# Mutational analysis of a nanobody designed against phosphocarrier protein HPr

Target, HPr from Gammaproteobacteria: MIQRAVTISAPHGLHTRPAALLVKAAQDFPCTITVLSQGRQASAKSLFRLQTLDLRYGTEITLQAEGEQAEQAIDRLSDMLSDLK

Starting nanobody (VHH, 123 residues): EVQLVESGGGVVQPGGSLRLSCAASGFTFSDSQMYWYRQAAGIERELIAAISFDGLTGYVDSVKGRFTISRDNSENTMYLQMNSLRAEDTGLYYCARADEYTYNIVNRDGFIWGQGTLVTVSS

Computed backbone of the complex, before any changes:
Amino acid sequence: MIQRAVTISAPHGLHTRPAALLVKAAQDFPCTITVLSQGRQASAKSLFRLQTLDLRYGTEITLQAEGEQAEQAIDRLSDMLSDLK
Amino acid sequence: EVQLVESGGGVVQPGGSLRLSCAASGFTFSDSQMYWYRQAAGIERELIAAISFDGLTGYVDSVKGRFTISRDNSENTMYLQMNSLRAEDTGLYYCARADEYTYNIVNRDGFIWGQGTLVTVSS
């Protein structure tokens, strides 16, 4: 299991477009990927549940991955989160 | 000027099917994230399905496998195919558009709503 803390840097939070892009990228990996925030969690592969986490600008989340390609998934999603607006 | 108009509701028997439509105008539909909500009598409006700008879908457990959300960007229209309908699916069905900067769909601030189309499932 690989974990990494990431801060939401998008000025408007992980809003509709960046959320969909992140979910689509996460679905390309075979591993289980979970977003943890403020005592709640959701699969990074579930757009509906991910958008219930209240991921506004400045929120620190933990990406958690387990299984095949877990490190690559965390690297990819971390990079996306730092670049998405 | 932004408008969402639902249609396709009606009365059906349990086990039956309906296809709902949501015609959109006044915004760039192909860039939008769209939702179906439903409201039974005496209950708060609940989210049942979502579709992203590029066709990624999500469903609540109670409708997964029975309902299919889809979109046709050339027609500026979203659809909800409802199969294997049950009495508990009875309610007013709304389409909704999230504001571009919505990051929390529980809040629903900034959503634009249609007027709703009634679905009644009764024997």
């Amino acid at each position: 299991m690989i974990q990494r803390a990431v801060t939401i840097s998008a000025p408007h939070g992980l809003h509709t477009r960046p959320a969909a892009l992140l979910v689509k990228a996460a679905q390309d990996f075979p591993c289980t990927i979970t977003v943890l925030s403020q005592g709640r969690q959701a699969s990074a592969k579930s757009l509906f549940r991910l958008q219930t986490l209240d991921l506004r600008y400045g929120t620190e989340i933990t990406l958690q991955a387990e299984g095949e390609q877990a490190e690559q998934a965390i690297d990819r999603l971390s990079d996306m989160l730092s670049d998405l607006k | 000027e932004v408008q969402l108009v639902e249609s396709g509701g009606g009365v059906v028997q349990p086990g039956g099917s309906l296809r709902l439509s949501c015609a959109a105008s006044g915004f760039t539909f192909s860039d939008s994230q769209m939702y179906w909500y439903r409201q039974a009598a005496g209950i708060e409006r609940e989210l049942i399905a979502a579709i992203s700008f590029d066709g990624l879908t999500g469903y609540v457990d109670s409708v997964k496998g029975r309902f299919t959300i889809s979109r046709d960007n050339s027609e500026n229209t979203m659809y909800l195919q409802m199969n294997s309908l049950r009495a508990e699916d009875t309610g007013l069905y709304y389409c909704a558009r999230a504001d571009e900067y919505t990051y929390n769909i529980v809040n629903r601030d900034g959503f634009i709503w249609g007027q709703g189309t009634l679905v009644t499932v009764s024997s």

The site on HPr comprises two helical stretches, Thr16 to Lys24 and Leu47 to Thr52, and the adjoining loops that carry His12, His15, Asp54 and Arg56. In the starting model, the nanobody's third complementarity-determining region (CDR3) lies against these loops and forms main-chain hydrogen bonds with target Thr16 and Gln51. CDR1 reaches the same pair, CDR2 covers much of the first helix, and framework residues rest on target Phe48.

Residues are numbered sequentially along each chain, not by an antibody convention. All structures and binding outcomes here are computational estimates, and none has been measured.

## Y59L

Y59L leaves predicted affinity about the same. Binder position 59, in CDR2, only grazes target Phe48 as either tyrosine or leucine, so the aromatic ring appears to contribute little. The starting design remains the running best.

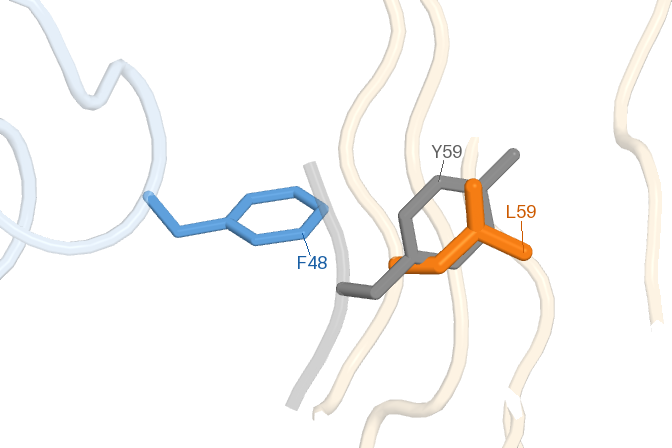
Y59L beside target Phe48, with the old side chain in gray, the new one in orange and the target in blue. Here and below, any dashes link polar atoms that lie close in one sampled model; the text goes by what most predictions agree on, which may be fewer bonds.

## A98I/D99P

The CDR3 candidate A98I/D99P comes out level in the prediction and is not kept. Binder Ile98 packs against target Thr16, which alanine only brushes, while Pro99 has no stable partner. Binder Glu100 loses its backbone hydrogen bonds to target His15 and Thr16, which may offset the added packing.

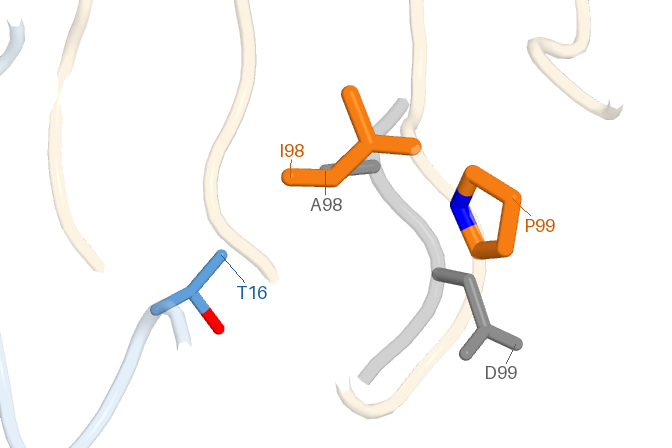
A98I/D99P with target Thr16.

## V106I

With V106I, predicted binding is essentially unchanged, and valine stays. Both β-branched side chains rest on target Thr52 from this CDR3 position, and the extra carbon finds no new partner.

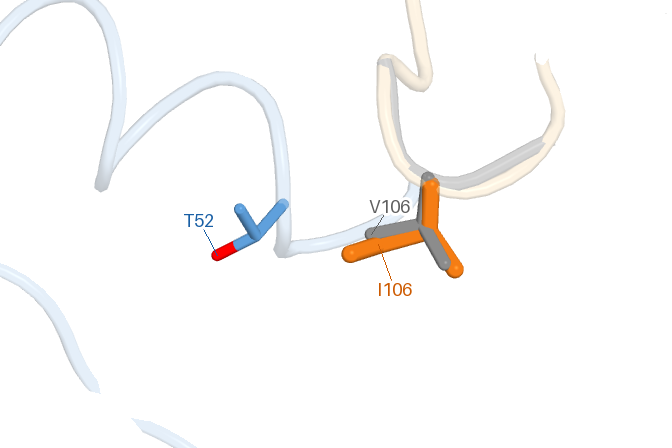
V106I with target Thr52.

## Q33R/Y103S

Predicted affinity is far lower for Q33R/Y103S. In the running best, Gln33 of CDR1 contacts target Thr16 and hydrogen-bonds to Gln51, while Tyr103 of CDR3 lies against target His15, Asp54 and Arg56. The candidate cannot be placed reliably on HPr, so its contacts are unknown. A long cation at position 33 or a much smaller side chain at 103 could be responsible.

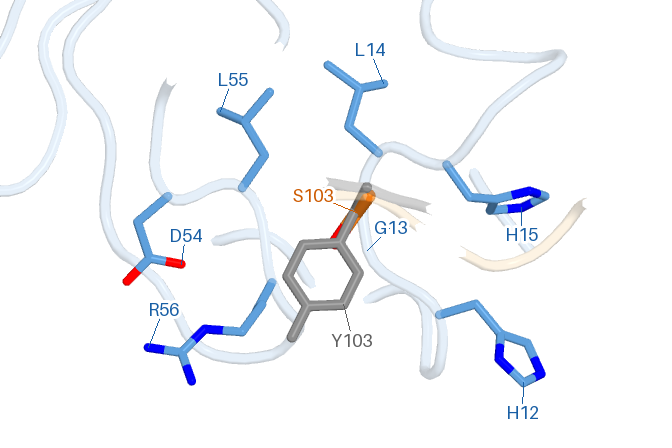
Y103S with the target loops around His15, Asp54 and Arg56.

## V106L

V106L comes out ahead in the prediction and becomes the running best. Binder Leu106 keeps the contact with target Thr52, while binder Leu56 shifts from target Leu47 to Ala20. Since isoleucine makes no difference, shape seems to matter more than size. Leucine branches farther from the backbone and may fit more comfortably, although the contacts do not establish this.

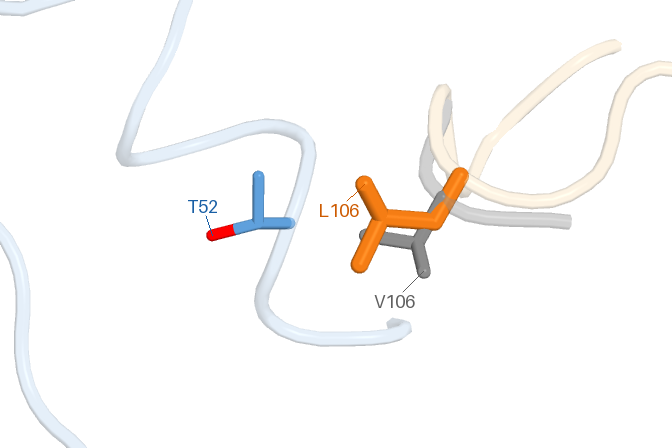
V106L with target Thr52.

## Y103V

Y103V has little effect on predicted affinity and is not adopted. Valine touches the same target residues as tyrosine (Gly13, His15, Asp54, Leu55 and Arg56), though binder Asn104 loses its hydrogen bond to target Asp54. Covering these loops apparently does not require an aromatic ring.

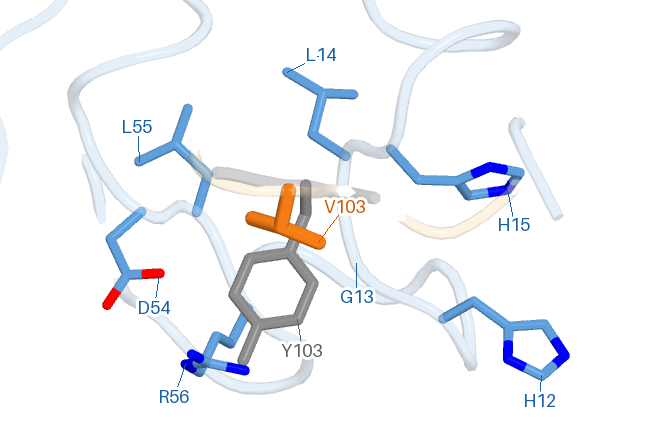
Y103V among target residues including Gly13, His15, Asp54 and Arg56.

## D31E

The prediction for D31E roughly matches the running best, which is retained. Asp31 in CDR1 has only a marginal contact with target Arg17, and the longer glutamate forms no lasting one despite its complementary charge. Binder Leu56 moves back from target Ala20 to Leu47.

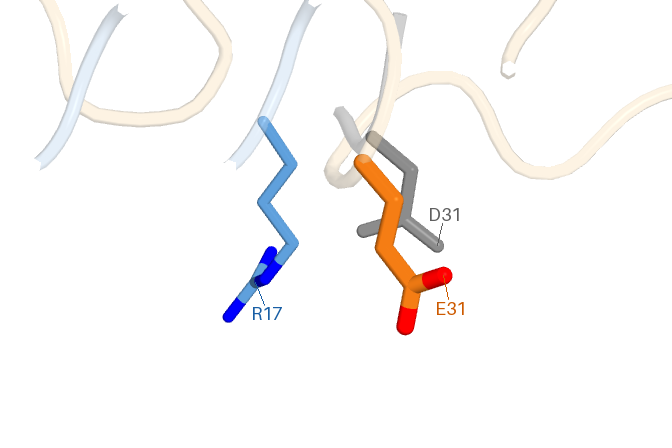
D31E with target Arg17.

## F53L/N104S

F53L/N104S weakens predicted binding. Phe53 in CDR2 spans target Arg17, Ala20 and Leu21, whereas leucine reaches only Arg17. In CDR3, Ser104 gives up asparagine's packing and hydrogen bond with target Asp54 and bonds to the Gln51 backbone instead. Binder Tyr35 gains a hydrogen bond to target Gln51, and binder Glu100 loses one to His15. Either smaller side chain could account for the decline.

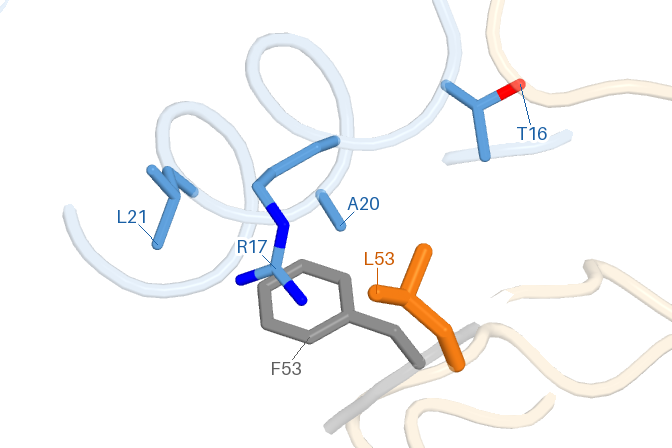
F53L with target Thr16, Arg17, Ala20 and Leu21.

## Q33H/L56S

Q33H/L56S falls behind in the prediction. Binder His33 still meets target Thr16 but lacks glutamine's hydrogen bond to Gln51. In CDR2, Leu56 covers target Ala20, Val23 and Lys24, whereas serine only skims Lys24 and Leu47. Binder Phe53 also leaves target Leu21. The lost hydrogen bond and the reduced nonpolar coverage are both plausible causes.

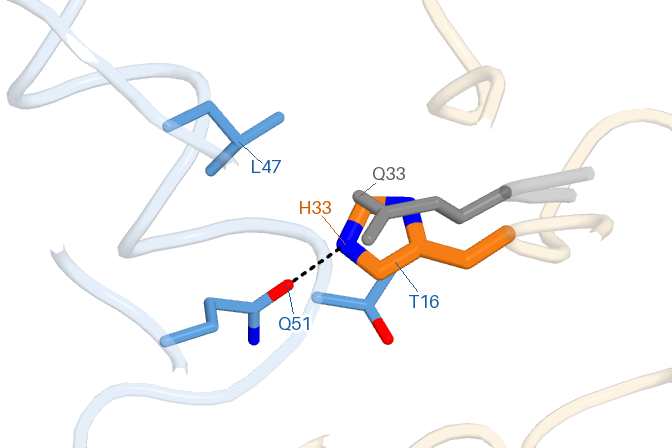
Q33H with target Thr16, Leu47 and Gln51.

## G58I

Predicted affinity is lower with G58I. Gly58 in CDR2 scarcely reaches target Phe48, while isoleucine packs against both Leu47 and Phe48. However, binder Leu56 loses its contact with target Ala20. The β-branched side chain may unsettle the surrounding loop, so that added hydrophobic contact brings no net benefit.

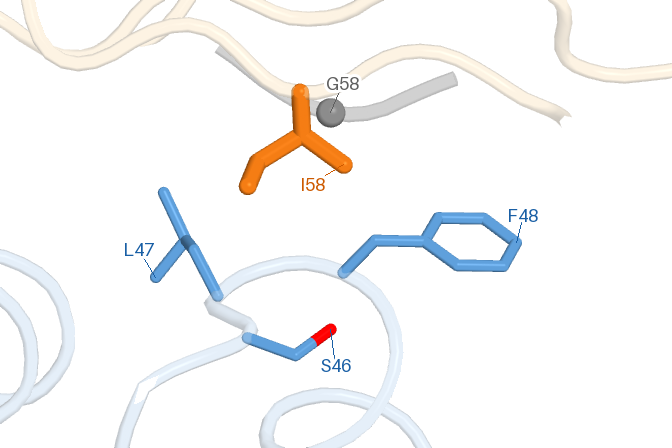
G58I with target Ser46, Leu47 and Phe48.

## S52I/T102G

S52I/T102G gives far weaker predicted binding. Ile52 in CDR2 presses on target Ala20, which serine only brushes, and Gly102 in CDR3 preserves the main-chain hydrogen bond with target Thr16. The losses lie elsewhere: binder Gln33 loses its hydrogen bond to target Gln51, binder Asp54 its salt bridge with Lys24, and binder Leu56 its contact with Val23. Isoleucine may displace CDR2, and glycine may loosen CDR3.

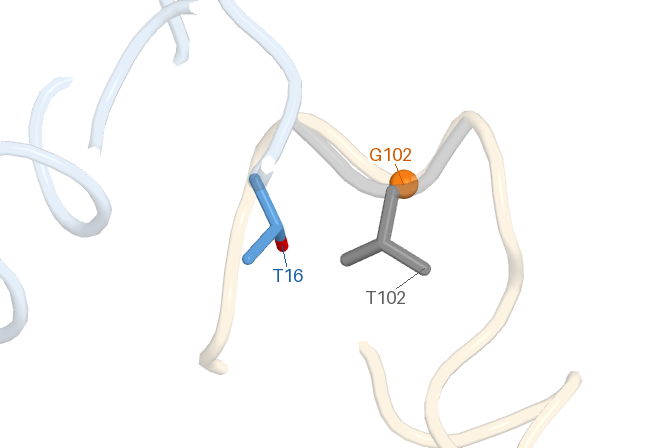
T102G with target Thr16.

## F53S/T102G

F53S/T102G comes out behind in the prediction. Binder Ser53 retains none of phenylalanine's packing with target Arg17, Ala20 and Leu21. Binder Gly102 again keeps its backbone bond with target Thr16, but binder Asn104 turns from target Asp54 to the backbones of Thr52 and Leu53. Both candidates containing Gly102 fare poorly, which suggests a cost of flexibility, though neither isolates it.

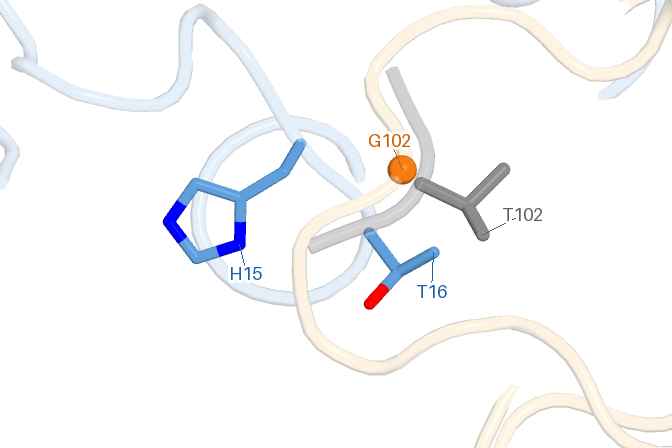
T102G with target His15 and Thr16.

## S52N/N104S

For S52N/N104S, predicted affinity is lower. Binder Asn52 firms up a marginal contact with target Leu47, while Ser104 loses the hydrogen bond to target Asp54 and hardly reaches that residue. Binder Phe53 trades target Leu21 for Thr16, and binder Asp54 gains packing against Lys24. Serine may be too short to replace the amide at position 104, but the other mutation could also contribute.

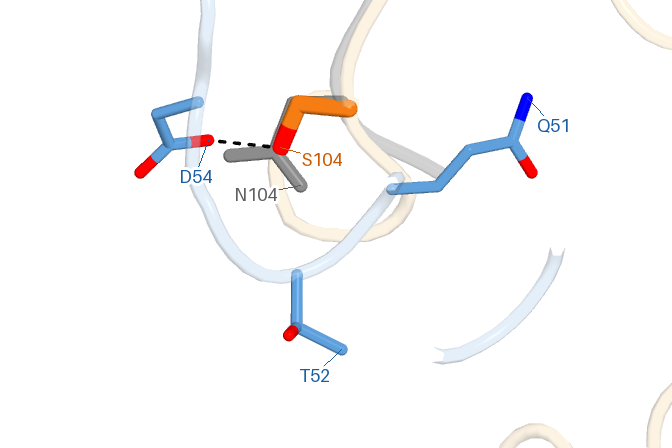
N104S with target Gln51, Thr52 and Asp54.

## S52V/G58F

Predicted binding is stronger with S52V/G58F, and both mutations join V106L in the running best. Binder Val52 rests on target Thr16. Where glycine offers almost no contact, Phe58 bridges both target helices through Ala20, Val23, Lys24, Leu47 and Phe48. New backbone hydrogen bonds link binder Thr57 to target Lys24 and binder Thr102 to target Gln51.

These gains appear to outweigh the loss of the binder's Gln33 hydrogen bond, its Asp54 salt bridge and its Leu56 contact with target Ala20. A flat ring plausibly suits this broad nonpolar patch better than isoleucine does, although its effect cannot be separated from that of Val52.

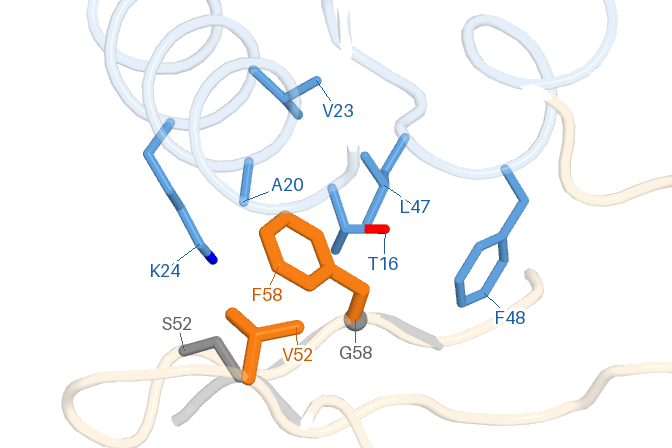
S52V/G58F, with the old binder laid onto the new pose, beside target Thr16, Ala20, Val23, Lys24, Leu47 and Phe48.

## F53M/I105S

F53M/I105S lowers predicted affinity. Binder Met53 keeps the contact with target Arg17 but not Leu21. In CDR3, Ser105 retains the main-chain hydrogen bond with target Gln51 but loses isoleucine's packing there, and binder Tyr103 parts from target Leu55. The backbone bond may need support from a nonpolar side chain, though either mutation could be at fault.

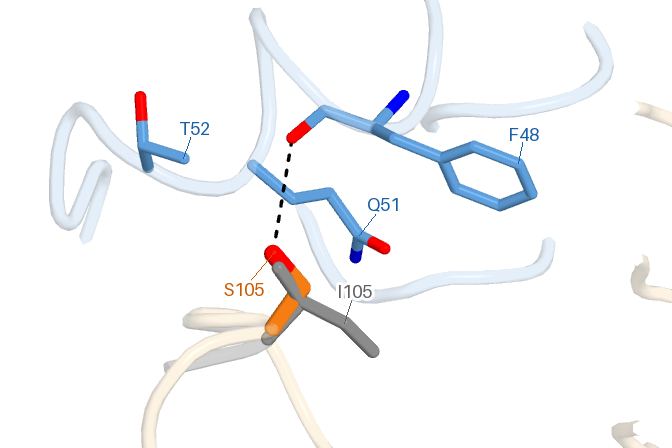
I105S with target Phe48, Gln51 and Thr52.

## F53S/D99P

Predicted affinity is higher for F53S/D99P, which becomes the running best. Binder Ser53 gives up packing against target Arg17 and Leu21, leaving only a faint contact with Arg17, and binder position 99 has no stable contact before or after. Target Arg17 now packs against binder Val52 and forms a salt bridge with binder Asp54. Binder Leu56 regains target Ala20, while binder Tyr103 loses target Leu55.

Removing the ring may let its neighbours reach the arginine. Neither mutation is part of an improvement in its earlier pairing, so the benefit probably depends on this combination or on the remodelled CDR2.

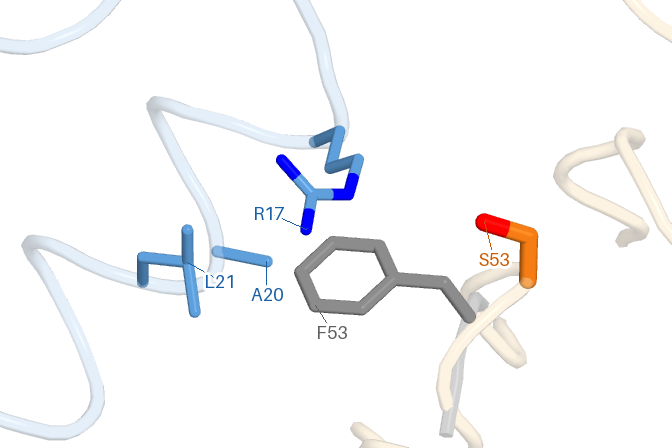
F53S with target Arg17, Ala20 and Leu21.

## Y101F/N104R

Y101F/N104R ends up behind in the prediction. Binder Phe101 contacts target His12 and His15 just as tyrosine does. Binder Arg104 lies against target Asp54 but loses asparagine's hydrogen bond and forms no salt bridge, and binder Tyr103 shifts from target Asp54 to Leu55. Hydrogen-bond geometry may matter more here than opposite charge, although a role for the missing tyrosine hydroxyl is not excluded.

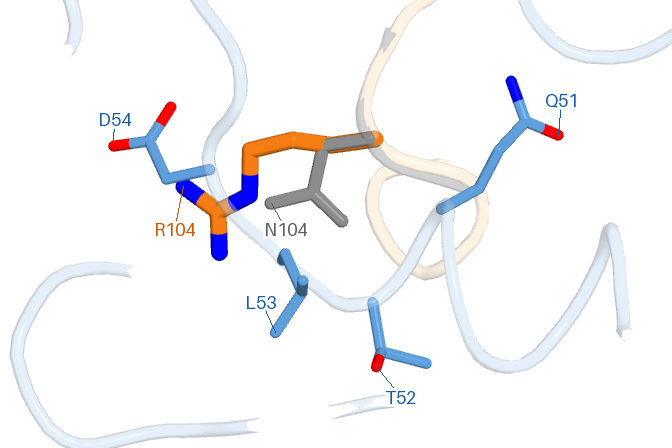
N104R with target Gln51, Thr52, Leu53 and Asp54.

## S52V/F53S/G58F/D99P/V106L

The best design overall carries these five mutations, and its predicted binding is far stronger than that of the starting nanobody. Its interface is modelled with confidence.

Final sequence: EVQLVESGGGVVQPGGSLRLSCAASGFTFSDSQMYWYRQAAGIERELIAAIVSDGLTFYVDSVKGRFTISRDNSENTMYLQMNSLRAEDTGLYYCARAPEYTYNILNRDGFIWGQGTLVTVSS

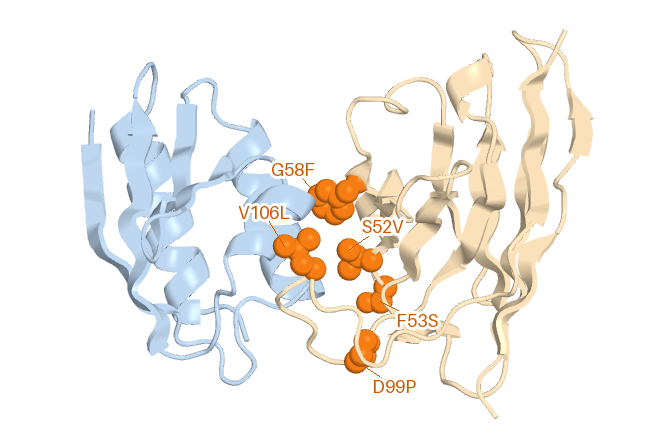
The final complex, with HPr in pale blue, the nanobody in pale orange and the side chains that differ from the start as orange spheres.

The predictions favor a binder that covers the HPr helices with nonpolar side chains. Binder Phe58 spans both helices, accompanied by a compact valine at 52 and by Leu56 over target Ala20 and Lys24, while binder Leu47, Ala50 and Val60 surround target Phe48. In this setting, serine at 53 is favored together with Pro99, and the acidic binder Asp54 pairs with target Arg17.

Across the rest of the site, the predictions favor well-placed hydrogen bonds. The backbones of binder Thr102 and Ile105 hold target Thr16 and Gln51, with binder Gln33 and Tyr35 also engaging Thr16. The amide of binder Asn104 suits target Asp54, an aromatic ring at 101 covers target His12 and His15, and leucine is preferred to valine or isoleucine at 106. Binder position 103 accepts tyrosine or valine.

The predictions disfavor isoleucine at binder position 58. On the evidence of paired mutations only, they also argue against isoleucine or asparagine at 52, glycine at 102, serine at 56, 103 or 105, and the tested replacements of Gln33 and Asn104. Added bulk is best judged by its effect on the whole interface, since a new contact can come at the expense of its neighbours.